The surface this binder covers is a mostly helical patch on a Bradyrhizobium protein that contains a bacteriophage T5 Orf172 DNA-binding domain. Two helical stretches and the short loop between them present a nonpolar floor, with charged side chains around the rim.

Target sequence: MEKFGPWVCPGVIDVGQLMDVVARDVAKAKANSREHVLWLFEGIKAAHAAWLKGHNLSGKALRRAGTPFSEAYDDVERWLAETAPPKPKRPKRGFVYVIGMVEDATAVKIGFATDVDDRRSTLQTSSHHTLKVLAVIKGTPAIEKELHRKFATDHIRGEWFRRTQAIEAFIAEVGNPL

The starting design is a 73-residue minibinder: MSDLTPAERRSLRYPLRELVNENGDPSEGFDARDGTPGEVRARLAALRQSNPNIRELFPSDDDLDELVRWILE

The target's floor includes A49, L52 and L62, with H48 and the aromatics F41 and Y73 alongside. Its rim carries the basic K45, K53 and R63 and the acidic D74 and E77. The binder lays helix 1 across this patch, while its N-terminal loop reaches target R63 and its helix 3 meets target L62.

All structures and binding outcomes here are computed predictions, and none has been measured. Each variant is built on, and compared with, the parent, meaning the best design up to that point. Mutations always refer to the binder.

With P15A, predicted binding is reduced. The proline in helix 1 lies against target H48, A49 and L52, and alanine keeps H48 and A49 but falls short of L52. Elsewhere, binder R13 loses its salt bridge to target E77, while binder R10 forms one with target D74. It is unclear which of these changes matters, and the starting design remains the parent.

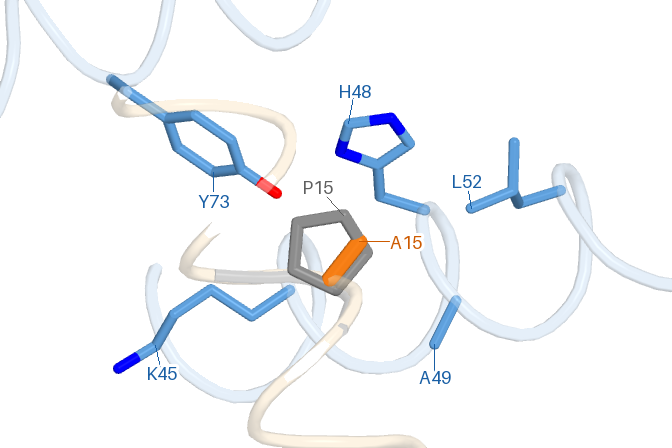
P15A beside target H48, A49 and L52, with the old side chain in gray, the new one in orange and target residues in blue. Dashes in these pictures mark polar contacts in a single prediction; some don't hold up in repeat predictions, and the text doesn't count them.

E18V comes out better than the parent in the prediction. The glutamate, also in helix 1, rests on target K45 but brings its negative charge close to target E42. Valine keeps the K45 contact and adds target A49. Trading a repulsive charge for a compact nonpolar group plausibly accounts for the gain, which comes even though the bridge from binder R13 to target E77 is lost. E18V is carried forward.

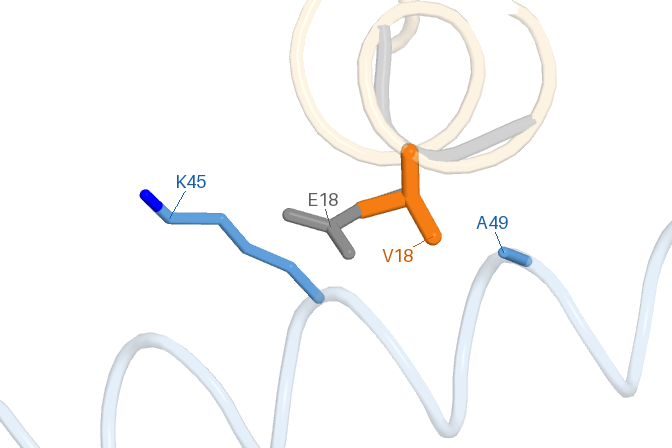
E18V with target K45 and A49, the old binder laid onto the new pose.

Given V18W/N53F, modelled binding drops sharply. In the parent, V18 sits on target K45 and A49, while N53 in helix 3 hydrogen-bonds to the backbone of target L52 and H55 and touches L62. The variant has no reliable placement on the target. Tryptophan may be too large, or phenylalanine may cost the backbone hydrogen bonds, but the effects cannot be separated.

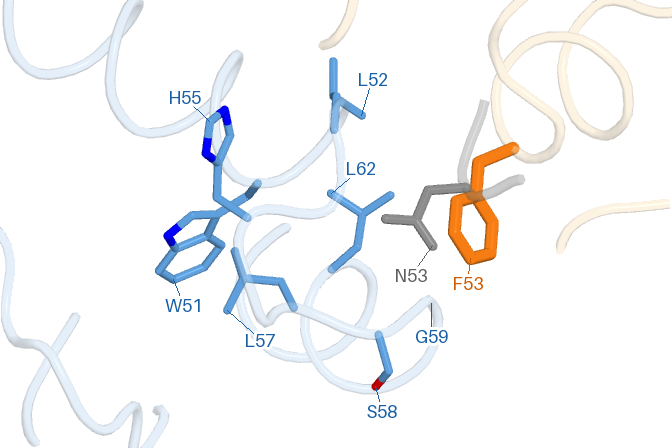
N53F with target W51, L52, H55 and L62.

Predicted binding after E56A is essentially unchanged. This helix 3 glutamate forms a salt bridge with target R63, and the alanine makes no lasting contact. The bridge therefore seems dispensable, perhaps because an exposed ion pair gains little over the same charges solvated by water. The parent is kept.

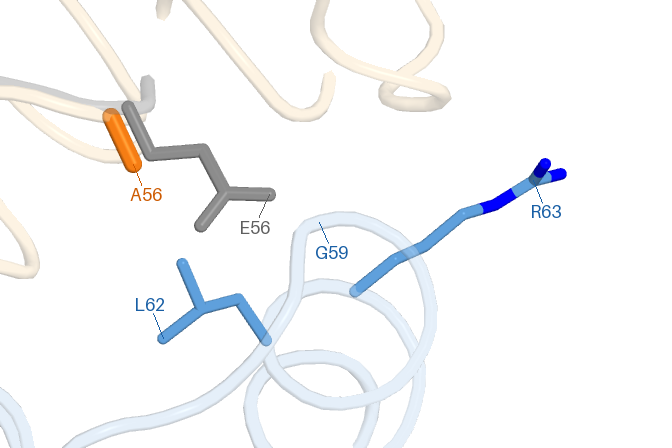
E56A near target G59, L62 and R63.

L19D/N53M is computed to be far worse than the parent. Binder L19 lies on target A49 and K53, and binder N53 supplies the backbone hydrogen bonds just described. No dependable pose emerges. Aspartate puts a charge on a nonpolar contact, and methionine lacks asparagine's amide, so either could be responsible.

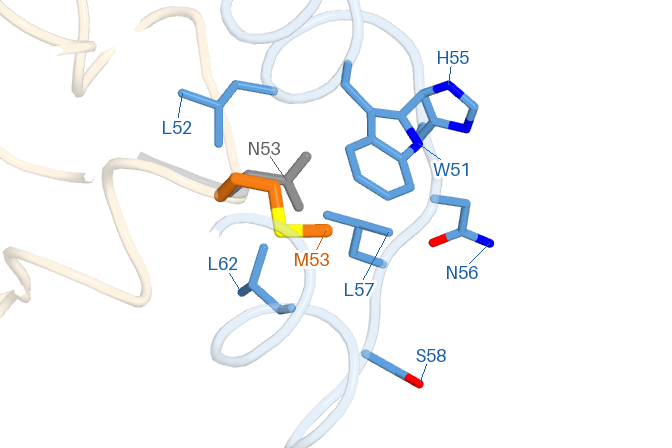
N53M near target L52, H55 and L62, the variant laid onto the earlier design's pose.

With D31E, expected binding falls steeply. The aspartate is in a binder loop and has no persistent contact with the target, yet one extra methylene leaves the complex without a well-defined pose. The contacts do not explain this, though the short side chain may help shape its own loop.

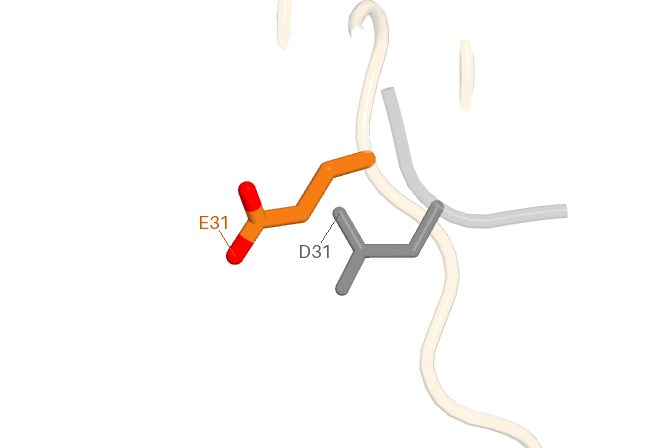
D31E, laid onto the earlier design's pose, with no target residue close enough to draw.

After E28V, predicted binding is greatly reduced. This is another loop residue without a stable hold on the target, and again the variant cannot be placed with confidence. A branched nonpolar side chain might disturb the loop, but the interface itself offers no explanation.

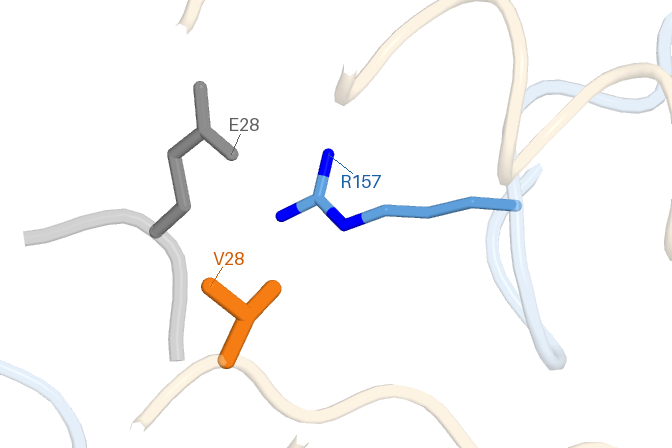
E28V near target R157, the variant laid onto the earlier design's pose.

E8D and the parent are equivalent in the calculation. In helix 1, the glutamate hydrogen-bonds to target T67, and aspartate does the same while the binder shifts somewhat on the surface. Either length of carboxylate apparently serves, and E8 stays.

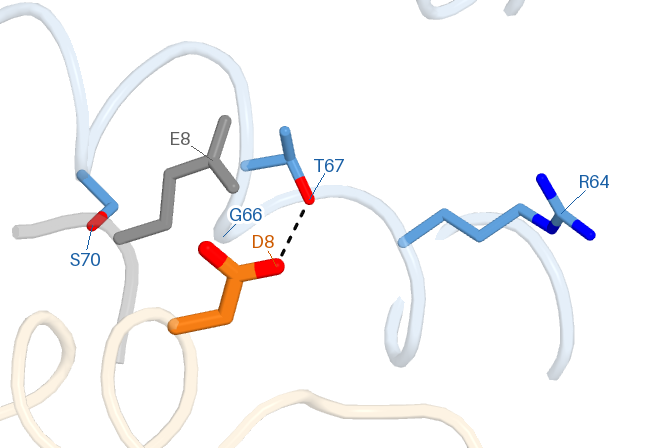
E8D with target G66, T67 and S70.

Given P15A/S27D, modelled binding stays level. In this parent the proline touches target H48, A49, L52 and Y73, whereas alanine reaches only H48. The loop serine grazes target H128, and aspartate holds no contact. Binder R10 gains salt bridges to target D74 and E77, and binder E56 leaves target R63 for S58, while binder E8 lets go of target T67. Gains and losses may cancel, and neither mutation is kept.

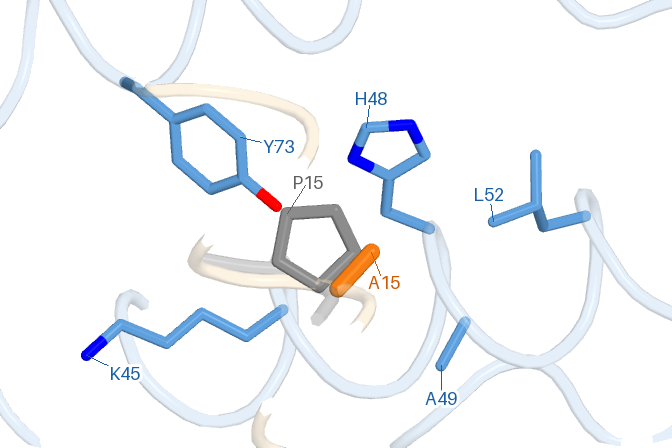
P15A with target H48, A49, L52 and Y73.

For L4P/Y14H, predicted binding is much weaker. Binder L4, in the N-terminal loop, leans on target R63. Binder Y14, in helix 1, fits among target F41, K45, Y73 and E77 and hydrogen-bonds to E77. The variant finds no convincing pose. Histidine offers less surface and reach than tyrosine, and proline constrains the backbone, but neither mutation is tested alone.

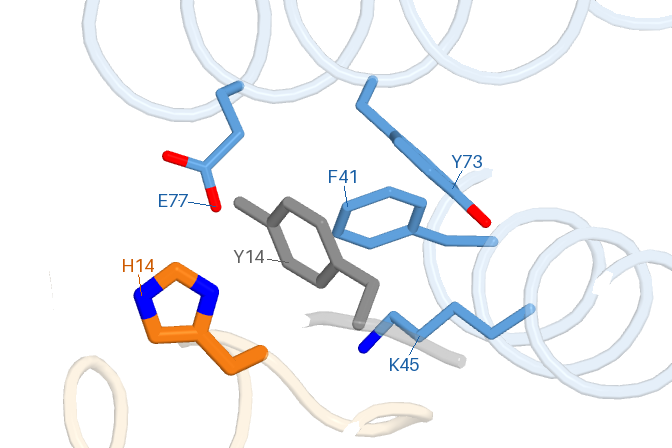
Y14H among target F41, K45, Y73 and E77, the variant laid onto the earlier design's pose.

P15A/E56A comes out ahead of the parent in predicted binding. A15 retains target H48 and A49, giving up L52 and Y73, while A56 loses the bridge to target R63 and only brushes L62. Binder R10 pairs with target D74 and E77, binder I54 settles on target L52, and binder L4 leaves target R63.

The smaller side chains may let the helices seat differently. Neither mutation helped in its earlier test alone, and the R10 bridges also appear in P15A/S27D without a gain, so the credit belongs to the combination. Both mutations join E18V in the parent.

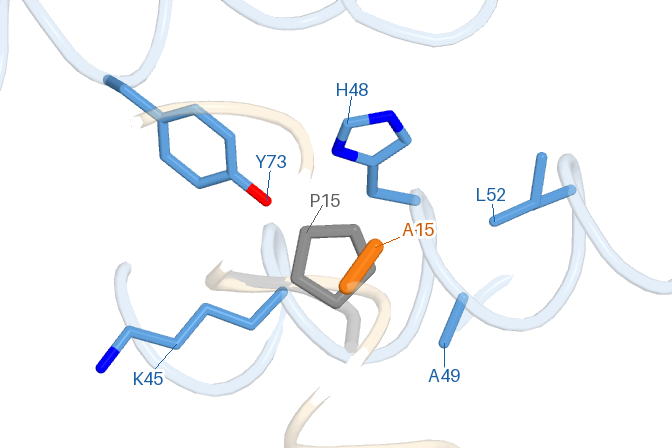
P15A with target K45, H48, A49, L52 and Y73.

With W70I, computed binding rises. Neither side chain at this helix 4 position has a sustained target contact, so the effect is presumably indirect, perhaps through the packing of the binder's own helices. Binder L4 returns to target R63, binder R10 lies on target Y73, and binder S11 exchanges simple packing for a hydrogen bond to target S70. Binder L12 loses target L52, and binder A15 loses target A49. W70I is carried forward.

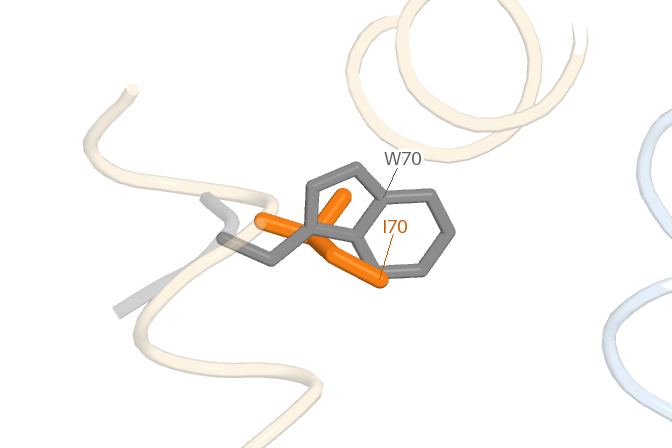
W70I, the old binder laid onto the new pose, with no target residue close enough to draw.

Predicted binding after E22A is heavily reduced. The glutamate in helix 1 forms a salt bridge with target K53, which alanine cannot replace. The binder shifts, and further along the helix its E8, R10 and S11 lose their contacts with target T67, Y73 and S70, respectively. This ion pair may hold the whole helix in register, so E22 stays.

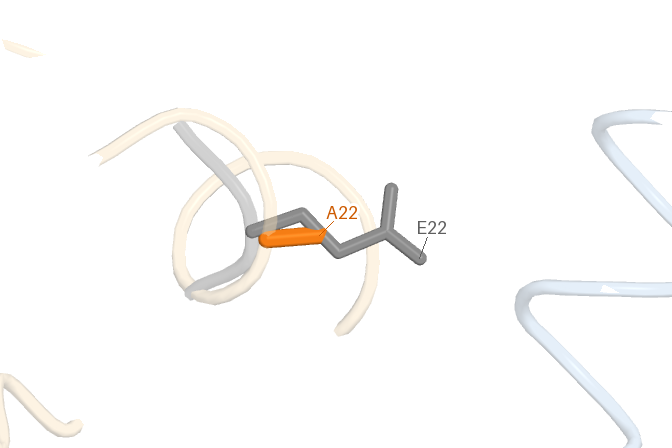
E22A, the old binder laid onto the new pose, with no target residue close enough to draw.

D3Y is modelled as far worse than the parent. The aspartate in the N-terminal loop pairs with target R63, whereas tyrosine makes no stable contact and the binder adopts a different pose. A bulky, uncharged ring seems a poor substitute for an acid beside this arginine.

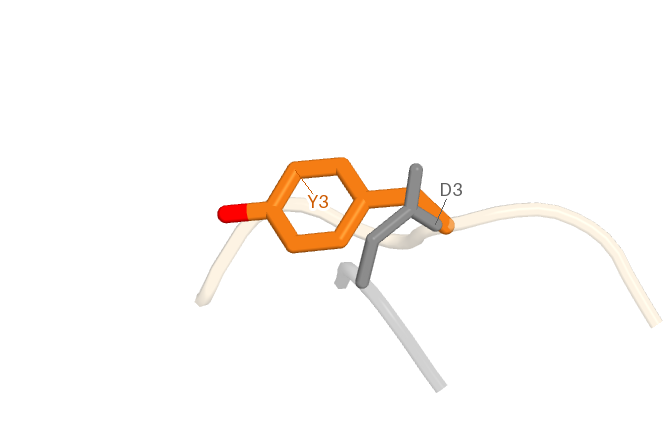
D3Y, the old binder laid onto the new pose, with no target residue close enough to draw.

Given A15V, expected binding drops. Alanine touches only target H48 in this parent, while valine also reaches A49 and L52. Binder V18 picks up target A46, and binder N53 hydrogen-bonds to the backbone of target H55. However, binder S11 loses target G66 and Y73, and binder E8 loses target T67. The branched side chain may lever that part of helix 1 away, so extra local packing brings no net benefit.

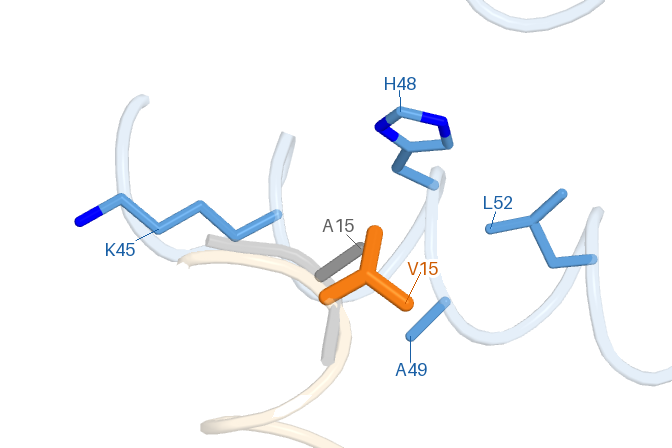
A15V with target K45, H48, A49 and L52.

With D3E/R33L, predicted binding is reduced by a wide margin. The salt bridge from position 3 to target R63 disappears, and loop position 33 has no steady target contact with either side chain. Binder E8 also releases target T67, and binder N51 releases target K53. This variant alone cannot show which mutation does the damage.

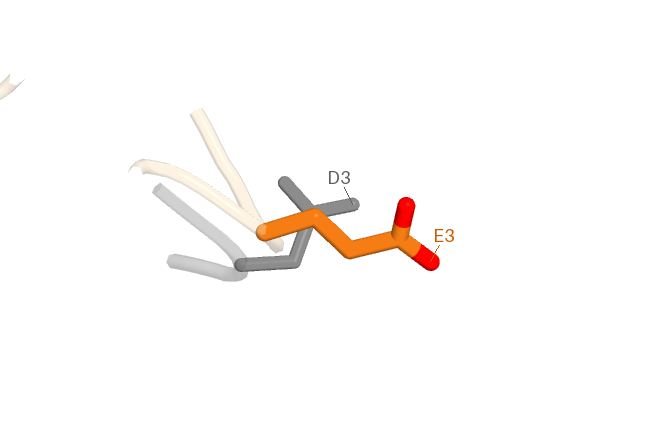
D3E, the old binder laid onto the new pose, with no target residue close enough to draw.

D3E by itself is computed to be equivalent to the parent. A backbone hydrogen bond to target R63 replaces the salt bridge, and binder E8, L12 and L57 lose target T67, G66 and A61, respectively. The bridge itself thus appears replaceable, and the preceding loss points to R33L, alone or in combination with D3E. The parent keeps D3.

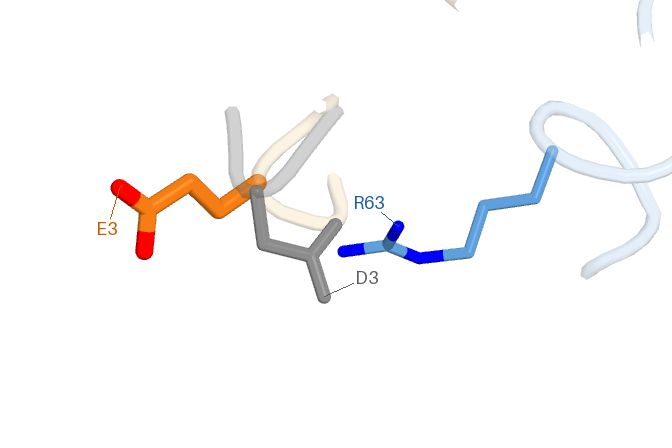
D3E with target R63, the old binder laid onto the new pose.

Given L12E/A15N, modelled binding falls a long way. In helix 1, L12 covers target L62, A65 and G66, and A15 touches target H48. The binder now sits differently, with E12 forming a salt bridge to target R63 and N15 hydrogen-bonding to target H48 and the backbone of L62 and A65. These polar contacts probably cannot repay the lost nonpolar packing, although the two mutations are not separated.

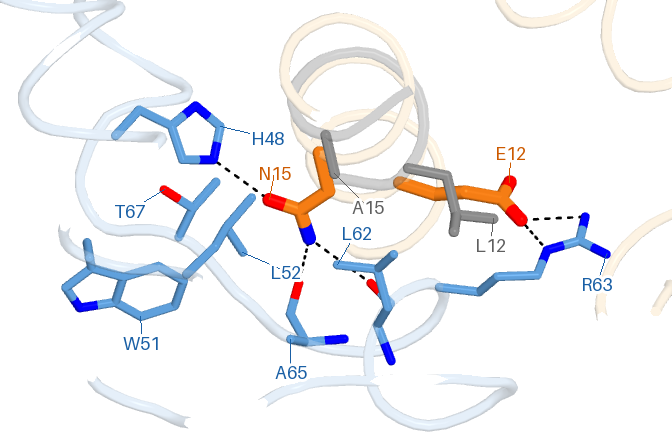
L12E/A15N with target H48, L62, R63 and A65, the old binder laid onto the new pose.

The best design overall carries P15A/E18V/E56A/W70I. It is predicted to bind far better than the starting design, and its interface is modelled with confidence.

Final sequence: MSDLTPAERRSLRYALRVLVNENGDPSEGFDARDGTPGEVRARLAALRQSNPNIRALFPSDDDLDELVRIILE

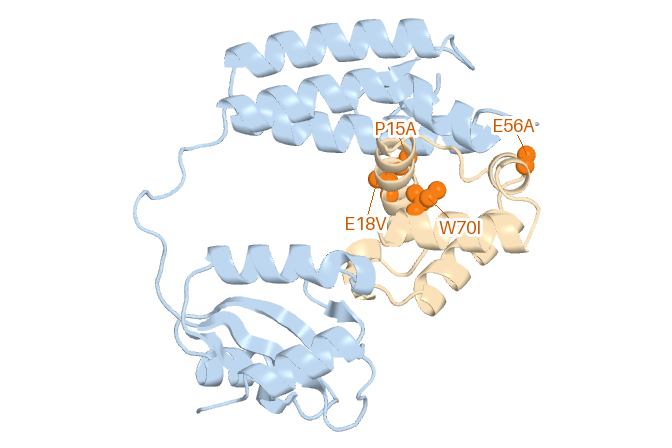
The final complex, with the target in pale blue, the binder in pale orange and the side chains that differ from the start as orange spheres.

For this target, the predictions favor a helix with a nonpolar face and matching charges at its edges. Binder L12 covers target L62, A65 and G66, binder L19 covers target A49, L52 and K53, and binder Y14 sits among target F41, K45, Y73 and E77. Polar replacements at these positions fare badly, though each is tested only alongside another mutation. Position 18 suits a compact nonpolar residue rather than an acid near target E42. At position 15, alanine is favored together with A56, and valine does less well.

Around the rim, the predictions favor an acid at binder position 22 for target K53, and accept either acid at position 3 near target R63 or position 8 near target T67. The best design also pairs binder R10 with target D74 and E77, hydrogen-bonds binder S11 to target S70, and uses binder N53 to engage target backbone, with binder I54 and L57 packing nearby.

The changes to avoid, on these predictions, are an aromatic at position 3, removal of the charge at 22 and, less certainly, nonpolar replacements for N53. Away from the interface, isoleucine is favored over tryptophan at position 70, while the binder's loop residues E28, D31 and probably R33 are best left alone.